Designing a minibinder against a Mycolicibacterium Lrp/AsnC regulator

A leucine on an accessible strand marks this site on the target, an Lrp/AsnC family transcriptional regulator from Mycolicibacterium. Its backbone pairs with the strand of an 86-residue starting minibinder, while its side chain meets one of the binder's helices. The structures and binding effects described here, however reasonable, are computed and have not been measured.

Target sequence: MPLDPVDREIIELLRQNARTPVSQIARQVGLSTGPVSRRIARLERTGVIKGYVAVVDEQAVGGIDAFSEVRLIGSIDTSEIEAMARNMPEIKEVYTVSGDPDALIRFRVESVDHLQRVVNAIRTSGKVLGTKTFIVLRSSDPHAGRTD

Starting binder sequence: GELERLRRRLERLADRIIELAERGELATSAELDEFIRTAQEWHFRSGRSLVARAAEDGPGEITDEQMNEIMASVARQVREFLERNR

In silico complex, binder last:
């Protein structure tokens, strides 16, 4: 089902701040709150909006962020990595990247032993030729904490 | 100051992990976790960023020995970074 311009504007406002009040969204798109609420509910029900997440300072929480480049066995579609990720809460994002059928996986773990277990679950899945893991020692969100 | 003390602790932890790997010995889980947490804290407090790369491994499980080699590689990268950013 195609998105109309009002749907797209609502999505963009929620991308910027998912806690934007419906009343504020309504003002910006030129509608009352009822129609806006119904559009948001439809976007959620139809899966255009798949969910909402908090963006947290992982250093303050005390975990380890990591990325793995994953080289896939040539017959394996990246959808199989996505399916695996659904059962692994440590995996936060999966990206299909251009070129080979490689994927980039972002994950978060509590310890180096935990990191090893997650990477090994991926490597022993029967789907990959190998992995290359990066450990994030510091990250920043240049837009965090902005509210207008 | 406190940042200098943290830097020295990080240097000691990194050197320990590198030394163990060079001797073919395993760091304990506690040593590895302390190294990573200390590195994260130093980078947070100093405002300096590093994304450390692990060596690419072939298929199959990463063994404890390979995980220690990976962590030694990370420790060397941190050590080099600290020396360039005194």
């Amino acid at each position: 089902m195609p998105l109309d311009p009002v749907d797209r504007e609502i999505i963009e406002l929620l991308r910027q701040n998912a806690r934007t009040p419906v009343s504020q969204i309504a003002r910006q798109v030129g509608l009352s709150t009822g129609p806006v609420s119904r559009r948001i509910a439809r976007l959620e029900r139809t899966g255009v909006i798949k969910g909402y997440v908090a963006v947290v300072d992982e250093q303050a929480v005390g975990g380890i962020d990591a990325f793995s480049e994953v080289r896939l066995i040539g017959s394996i579609d990246t959808s199989e990595i996505e399916a695996m990720a659904r059962n692994m809460p440590e995996i936060k994002e999966v990206y299909t990247v251009s070129g080979d059928p490689d994927a980039l996986i972002r994950f978060r773990v509590e310890s180096v032993d935990h990191l090893q277990r997650v990477v090994n679950a991926i490597r022993t899945s029967g789907k990959v030729l190998g992995t290359k893991t990066f450990i994030v020692l510091r990250s920043s969100d240049p837009h965090a904490g902005r509210t207008d | 100051g406190e940042l200098e003390r943290l830097r020295r602790r990080l240097e000691r932890l990194a050197d320990r992990i590198i030394e163990l790997a060079e001797r073919g010995e395993l760091a304990t889980s506690a040593e590895l976790d302390e190294f990573i947490r200390t590195a994260q804290e130093w980078h947070f407090r100093s405002g300096r960023s590093l994304v450390a790369r692990a060596a690419e491994d072939g298929p199959g499980e990463i063994t404890d020995e390979q995980m220690n080699e990976i962590m030694a590689s990370v420790a060397r990268q941190v050590r080099e970074f600290l020396e360039r950013n005194r």

That leucine is target Leu137. The binder's strand runs alongside target residues Thr133 to Leu137, and its second helix reaches from target Asp113 past Ile64 to Arg138. A loop and the third helix cover the target helix bearing Val112, Gln116 and Arg123. All mutations are in the binder, each mutant being made from the best design so far.

Ala55Leu enlarges a strand residue that has no lasting contact with the target. Predicted binding is essentially unchanged, and the mutation is not kept. Leucine finds no steady partner either, which probably explains the indifference.

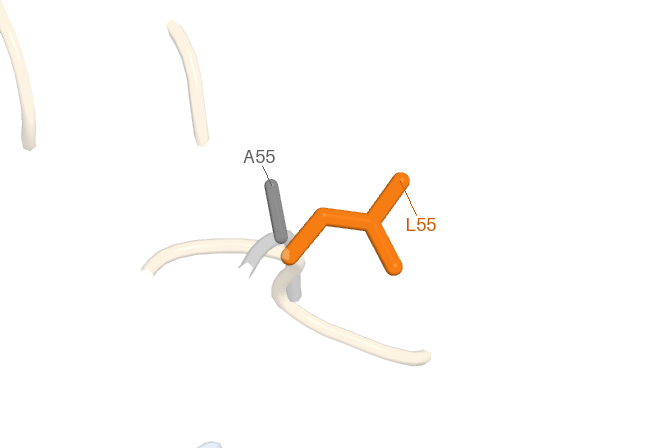
Ala55Leu is shown with the old side chain in gray and the new in orange; target residues, blue in other close-ups, are too distant to be drawn. Here and below, any dashes link polar atoms that lie close in one sampled model; the text goes by what most predictions agree on, which may be fewer bonds.

Phe44Tyr/Ser49Lys/Val74His alters a second-helix residue grazing target Asp57 and Arg138, a loop serine hydrogen-bonded to that arginine, and a third-helix residue just reaching target Ile135. The modelled interface deteriorates. His74 rests on target Ile135, but Lys49 has no stable partner, and binder Leu50 and Ala52 lose their backbone pairing. Replacing a hydrogen-bonding hydroxyl with a positive charge near an arginine may contribute.

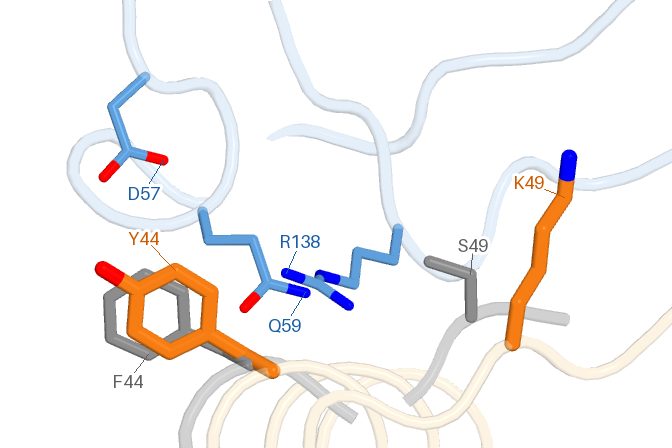
Phe44Tyr and Ser49Lys are shown with target Asp57, Gln59 and Arg138.

Ala39Gln/Leu50Phe changes neighbors of target Leu137: the helical alanine brushes it, and the strand leucine meets it through both backbone and side chain. Predicted binding is weaker. Both new side chains lie against Leu137, yet position 50 loses its backbone bond, and binder Gln40 and Ser49 lose their hydrogen bonds. The added bulk may push the chains apart.

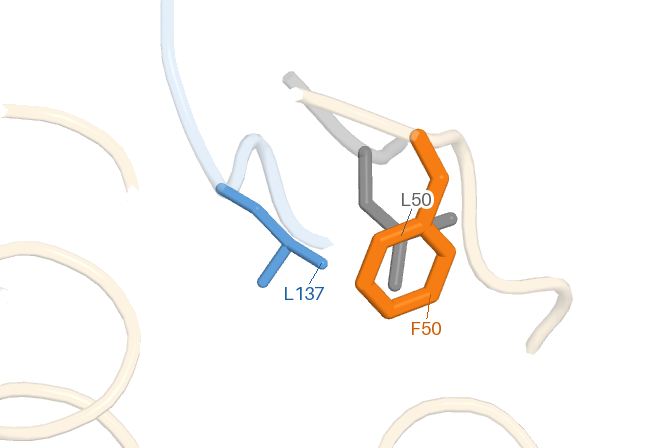
Leu50Phe is shown beside target Leu137.

In Asp33His/Ala54Gly, the original second-helix aspartate touches target Ser111 and hydrogen-bonds to the backbone of Val112, while the strand alanine pairs with and leans on target Thr133. The combination is predicted to diminish binding. His33 only skims the surface, and Gly54 keeps just the backbone bond. A carboxylate probably suits the exposed amide at the start of the target helix better, and glycine may loosen the strand.

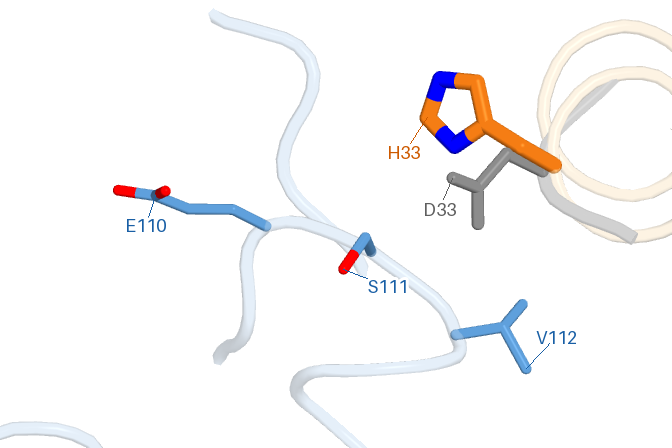
Asp33His is shown with target Glu110, Ser111 and Val112.

Leu32Phe/Ala39Glu/Leu50Lys replaces a second-helix leucine resting on target Val112, together with the same neighbors of target Leu137. Predicted binding is far weaker. The binder can no longer be placed reliably, so there are no contacts to interpret, although charges around a nonpolar side chain are a plausible liability.

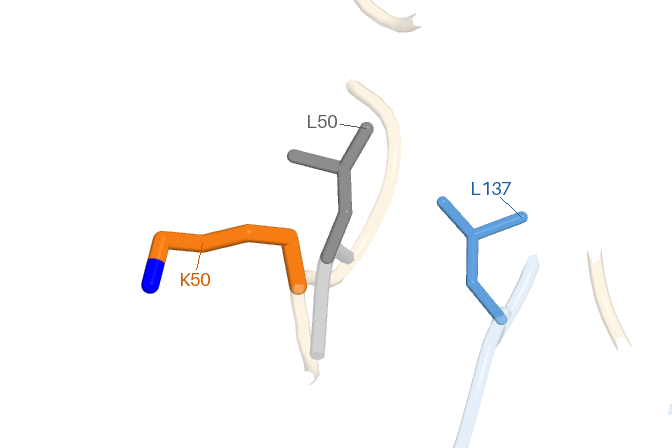
Leu50Lys is shown with target Leu137.

Ala52Val puts a branched side chain on the strand residue that pairs with target Ile135. The modelled interface is about as good as before, and the starting design remains the best so far. Valine preserves the pairing and reaches target Leu137, while binder Ile62 loses touch with target Val119, perhaps offsetting the gain.

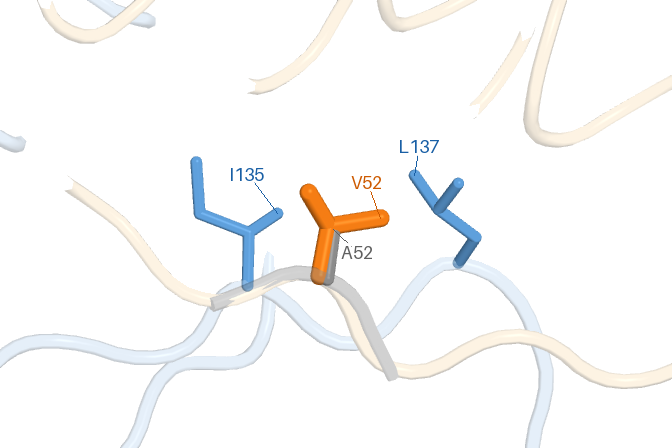
Ala52Val is shown with target Ile135 and Leu137.

Ala39Ile/Ala54Leu/Asp64Glu enlarges the alanines next to target Leu137 and Thr133 and lengthens a third-helix aspartate hydrogen-bonded to target Gln116. The modelled interface deteriorates sharply. Ile39 and Leu54 make side-chain contact with those neighbors, but backbone pairing disappears at binder positions 50, 52 and 54, and Glu64 scarcely reaches the glutamine. The larger side chains seem to hold the strands apart, though none can be blamed individually.

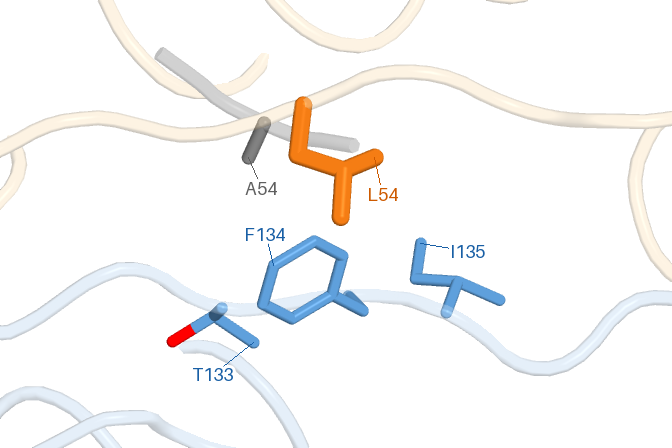
Ala54Leu is shown with target Thr133, Phe134 and Ile135.

Ile62Leu/Asp64His/Met71Leu changes the face that covers the target helix. The loop isoleucine lies against target Val119 and Arg123, the aspartate bonds to target Gln116, and the third-helix methionine touches target Val112. Predicted binding is weaker. Leu62 retains backbone bonds to target Gln116 and Asn120 but loses the packing, His64 forms no hydrogen bond, and Leu71 shifts to target Ile135. Side-chain shape may matter here as well as hydrophobicity.

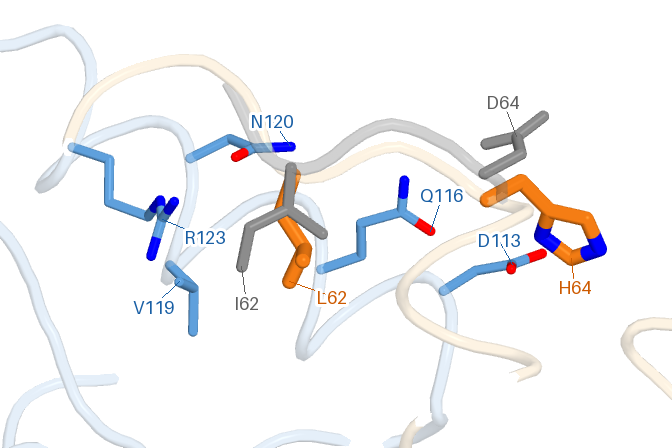
Ile62Leu and Asp64His are shown with target Asp113, Gln116, Val119, Asn120 and Arg123.

Arg53Leu removes the charge from a strand residue lying against target Phe134. This is predicted to boost binding, and the mutant becomes the best design so far. Leucine contacts both Phe134 and target Lys132, and the following binder loop gains hydrogen bonds to target Arg123 and Thr131. A neutral aliphatic group probably suits the aromatic ring and the lysine's hydrocarbon stem, without bringing like charges together.

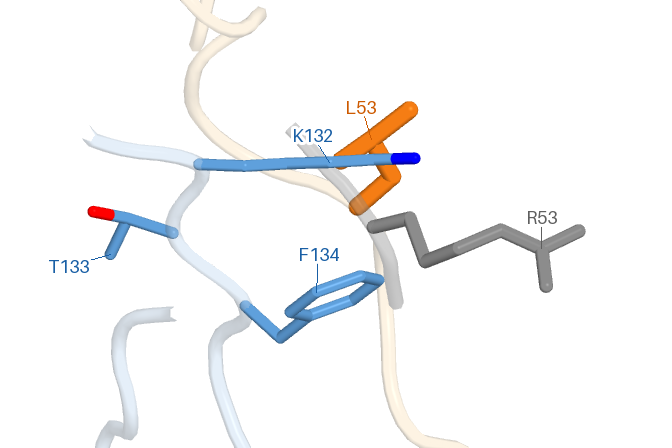
Arg53Leu is shown with target Lys132, Thr133 and Phe134.

Arg37Phe/Ala52Val/Met67Trp changes a second-helix arginine with no regular partner, the alanine paired with target Ile135, and a third-helix methionine on target Val112 and Gln116. The modelled interface improves, and all three mutations are carried forward. Phe37 covers target Gly63 and Ile64, Val52 reaches target Leu137, and Trp67 adds target Leu115 to the methionine's contacts. Since Ala52Val alone makes little difference in the starting design, the aromatic rings are likely contributors, but neither is tested separately.

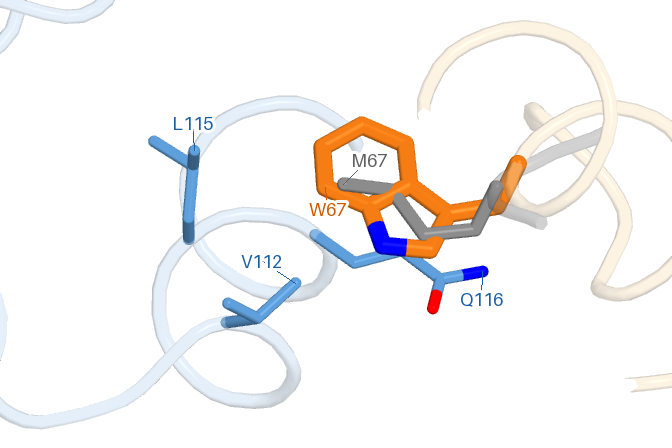
Met67Trp is shown with target Val112, Leu115 and Gln116.

Gln40Ile/Pro59Arg replaces a second-helix glutamine that bonds to the backbone of target Gly63 and touches Leu137, and a loop proline that contacts target Leu129 and bonds through its backbone to Arg123. Predicted binding is stronger, and both mutations are kept. Ile40 gives up the hydrogen bond and bridges target Ile64 and Leu137, while Arg59 retains only the Leu129 contact. A more continuous nonpolar patch could explain the gain, as could new bonds from the binder backbone to target Arg138.

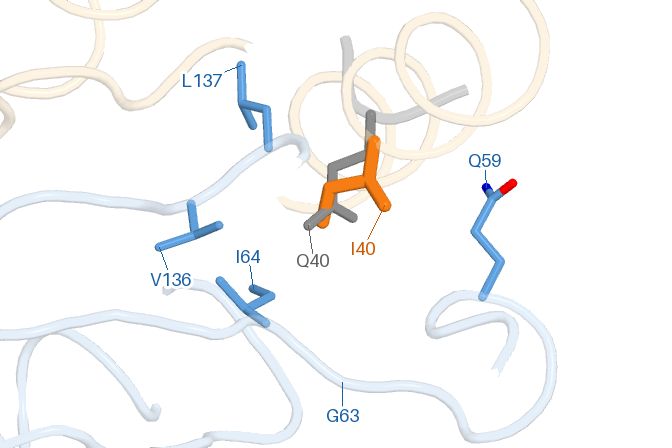
Gln40Ile is shown with target Gly63, Ile64 and Leu137 and their neighbors.

Ile40Gln/Val52Ala/Leu53Arg restores the starting residues at positions that now cover target Ile64, Leu137, Lys132 and Phe134. The reversion is predicted to diminish binding. Gln40 recovers its bond to target Gly63 but leaves Ile64, Ala52 falls short of target Leu137, and Arg53 loses target Lys132. This supports a collective benefit from the nonpolar contacts.

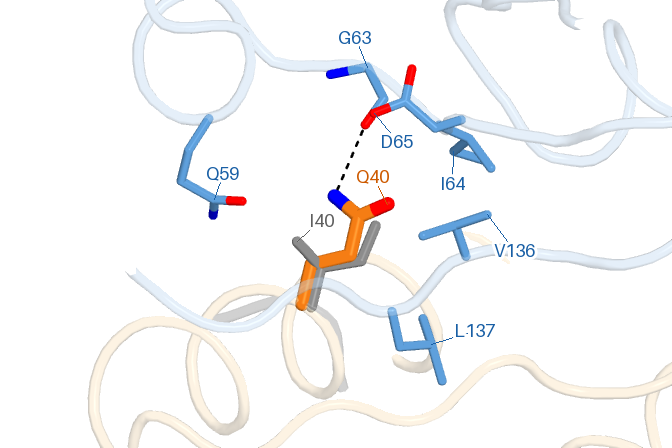
Ile40Gln is shown among target residues including Gly63, Ile64 and Leu137.

His43Trp/Val51Asp/Val52Ile alters a second-helix histidine on target Leu137 and Arg138, a strand valine against target Phe67, Phe134 and Val136, and the adjacent valine at target Ile135 and Leu137. The modelled interface deteriorates. Ile52 behaves much like valine, but Trp43 loses target Arg138, as do binder Gly47 and Ser49, and Asp51 makes no persistent contact. A carboxylate is probably ill suited to that hydrophobic cluster.

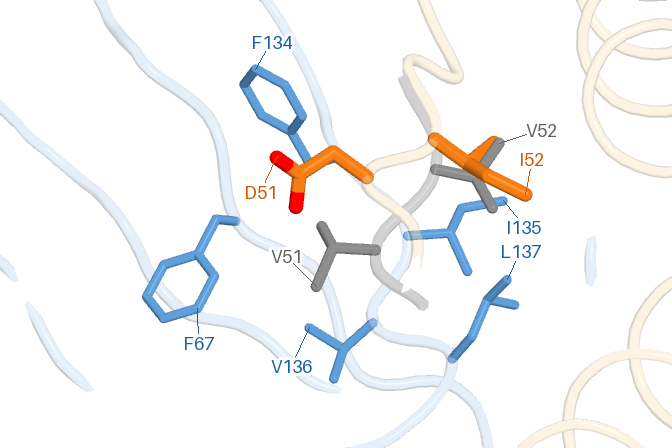
Val52Ile and Val51Asp are shown with target Phe67 and Phe134 through Leu137.

Ser46Asn/Leu50Tyr/Leu53Phe changes a second-helix serine without a steady partner, the leucine paired with target Leu137 and Arg138, and the leucine on target Lys132 and Phe134. Predicted binding is weaker. Phe53 keeps the same partners, but Tyr50 loses its backbone bond to the arginine, and binder Ile40 and His43 lose some packing. As with phenylalanine earlier, a ring at position 50 may crowd the junction of helix and strand.

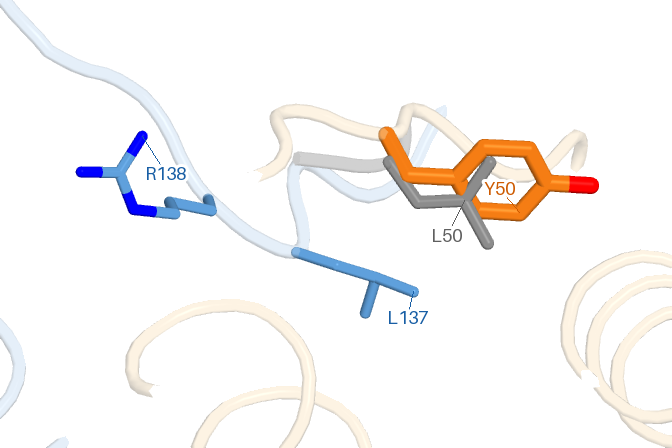
Leu50Tyr is shown with target Leu137 and Arg138.

Ser29Lys/Val52Ser/Met71Gln replaces a second-helix serine hydrogen-bonded to target Asp113, the valine at target Ile135 and Leu137, and the methionine on target Val112. Together they are predicted to diminish binding greatly. Lys29 forms a salt bridge with the aspartate, but Ser52 loses its backbone pairing and touches target Phe134 instead, and Gln71 only grazes Val112. The new ion pair apparently cannot make up for the lost pairing and nonpolar packing.

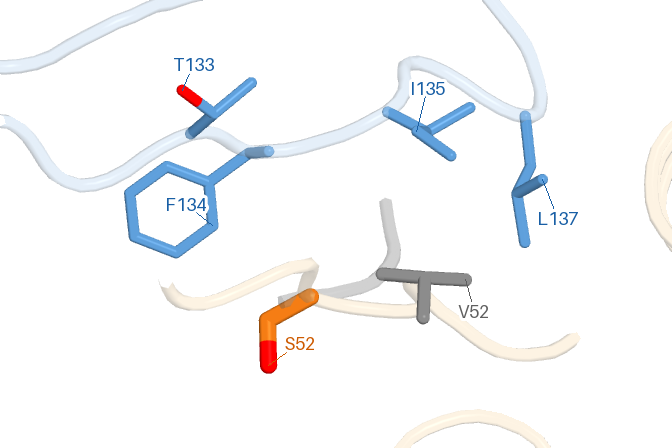
Val52Ser is shown with target Thr133, Phe134, Ile135 and Leu137.

Glu41Gln neutralizes a second-helix residue in glancing contact with target Gln59. Predicted binding stays about the same, and the mutation is not adopted. Glutamine is equally peripheral, suggesting that this charge matters little.

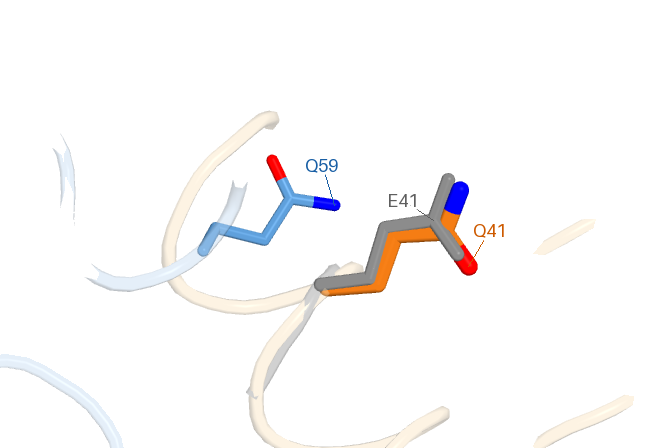
Glu41Gln is shown beside target Gln59.

The best design overall is Arg37Phe/Gln40Ile/Ala52Val/Arg53Leu/Pro59Arg/Met67Trp. Its predicted binding is far stronger than that of the starting design, and its interface is modelled with confidence.

Final binder sequence: GELERLRRRLERLADRIIELAERGELATSAELDEFIFTAIEWHFRSGRSLVVLAAEDGRGEITDEQWNEIMASVARQVREFLERNR

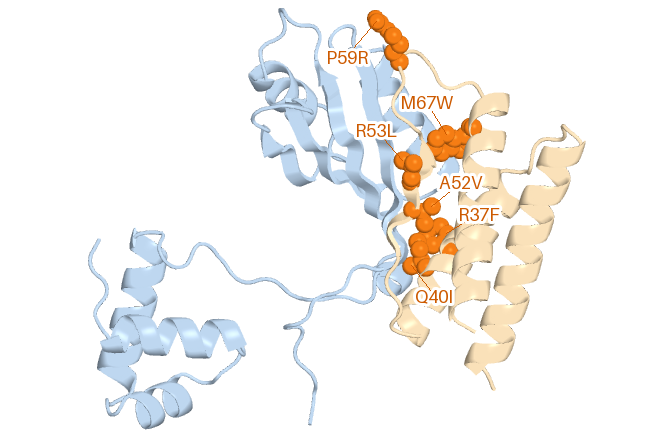
The whole final complex is shown with the target in pale blue, the binder in pale orange and side chains that differ from the start as orange spheres.

The predictions favor a binder whose residues 50 to 55 pair with the target strand from Thr133 to Arg138 and carry nonpolar side chains of modest size. These include Leu50, Val51 against the target's Phe67 cluster, alanine or valine at 52, and Ala54. Leucine at binder position 53, over target Lys132 and Phe134, is the only improvement traced to a single mutation. Around the strand, the favored designs cover target Ile64 and Leu137 with Phe37 and Ile40, and the target's Val112 region with Leu32, Ile36, Trp67 and Met71. They also keep the short hydrogen-bonding side chains of binder Ser29, Asp33, Ser49 and Asp64, and a loop whose backbone engages target Arg123.

The features to avoid are inferred from combined mutations and are less certain: rings or charge at binder position 50, charge at 51, polar residues at 52 and 71, larger residues at 39, and either glycine or bulk at 54. Above all, the predictions disfavor new side-chain contacts that come at the expense of backbone pairing between the strands.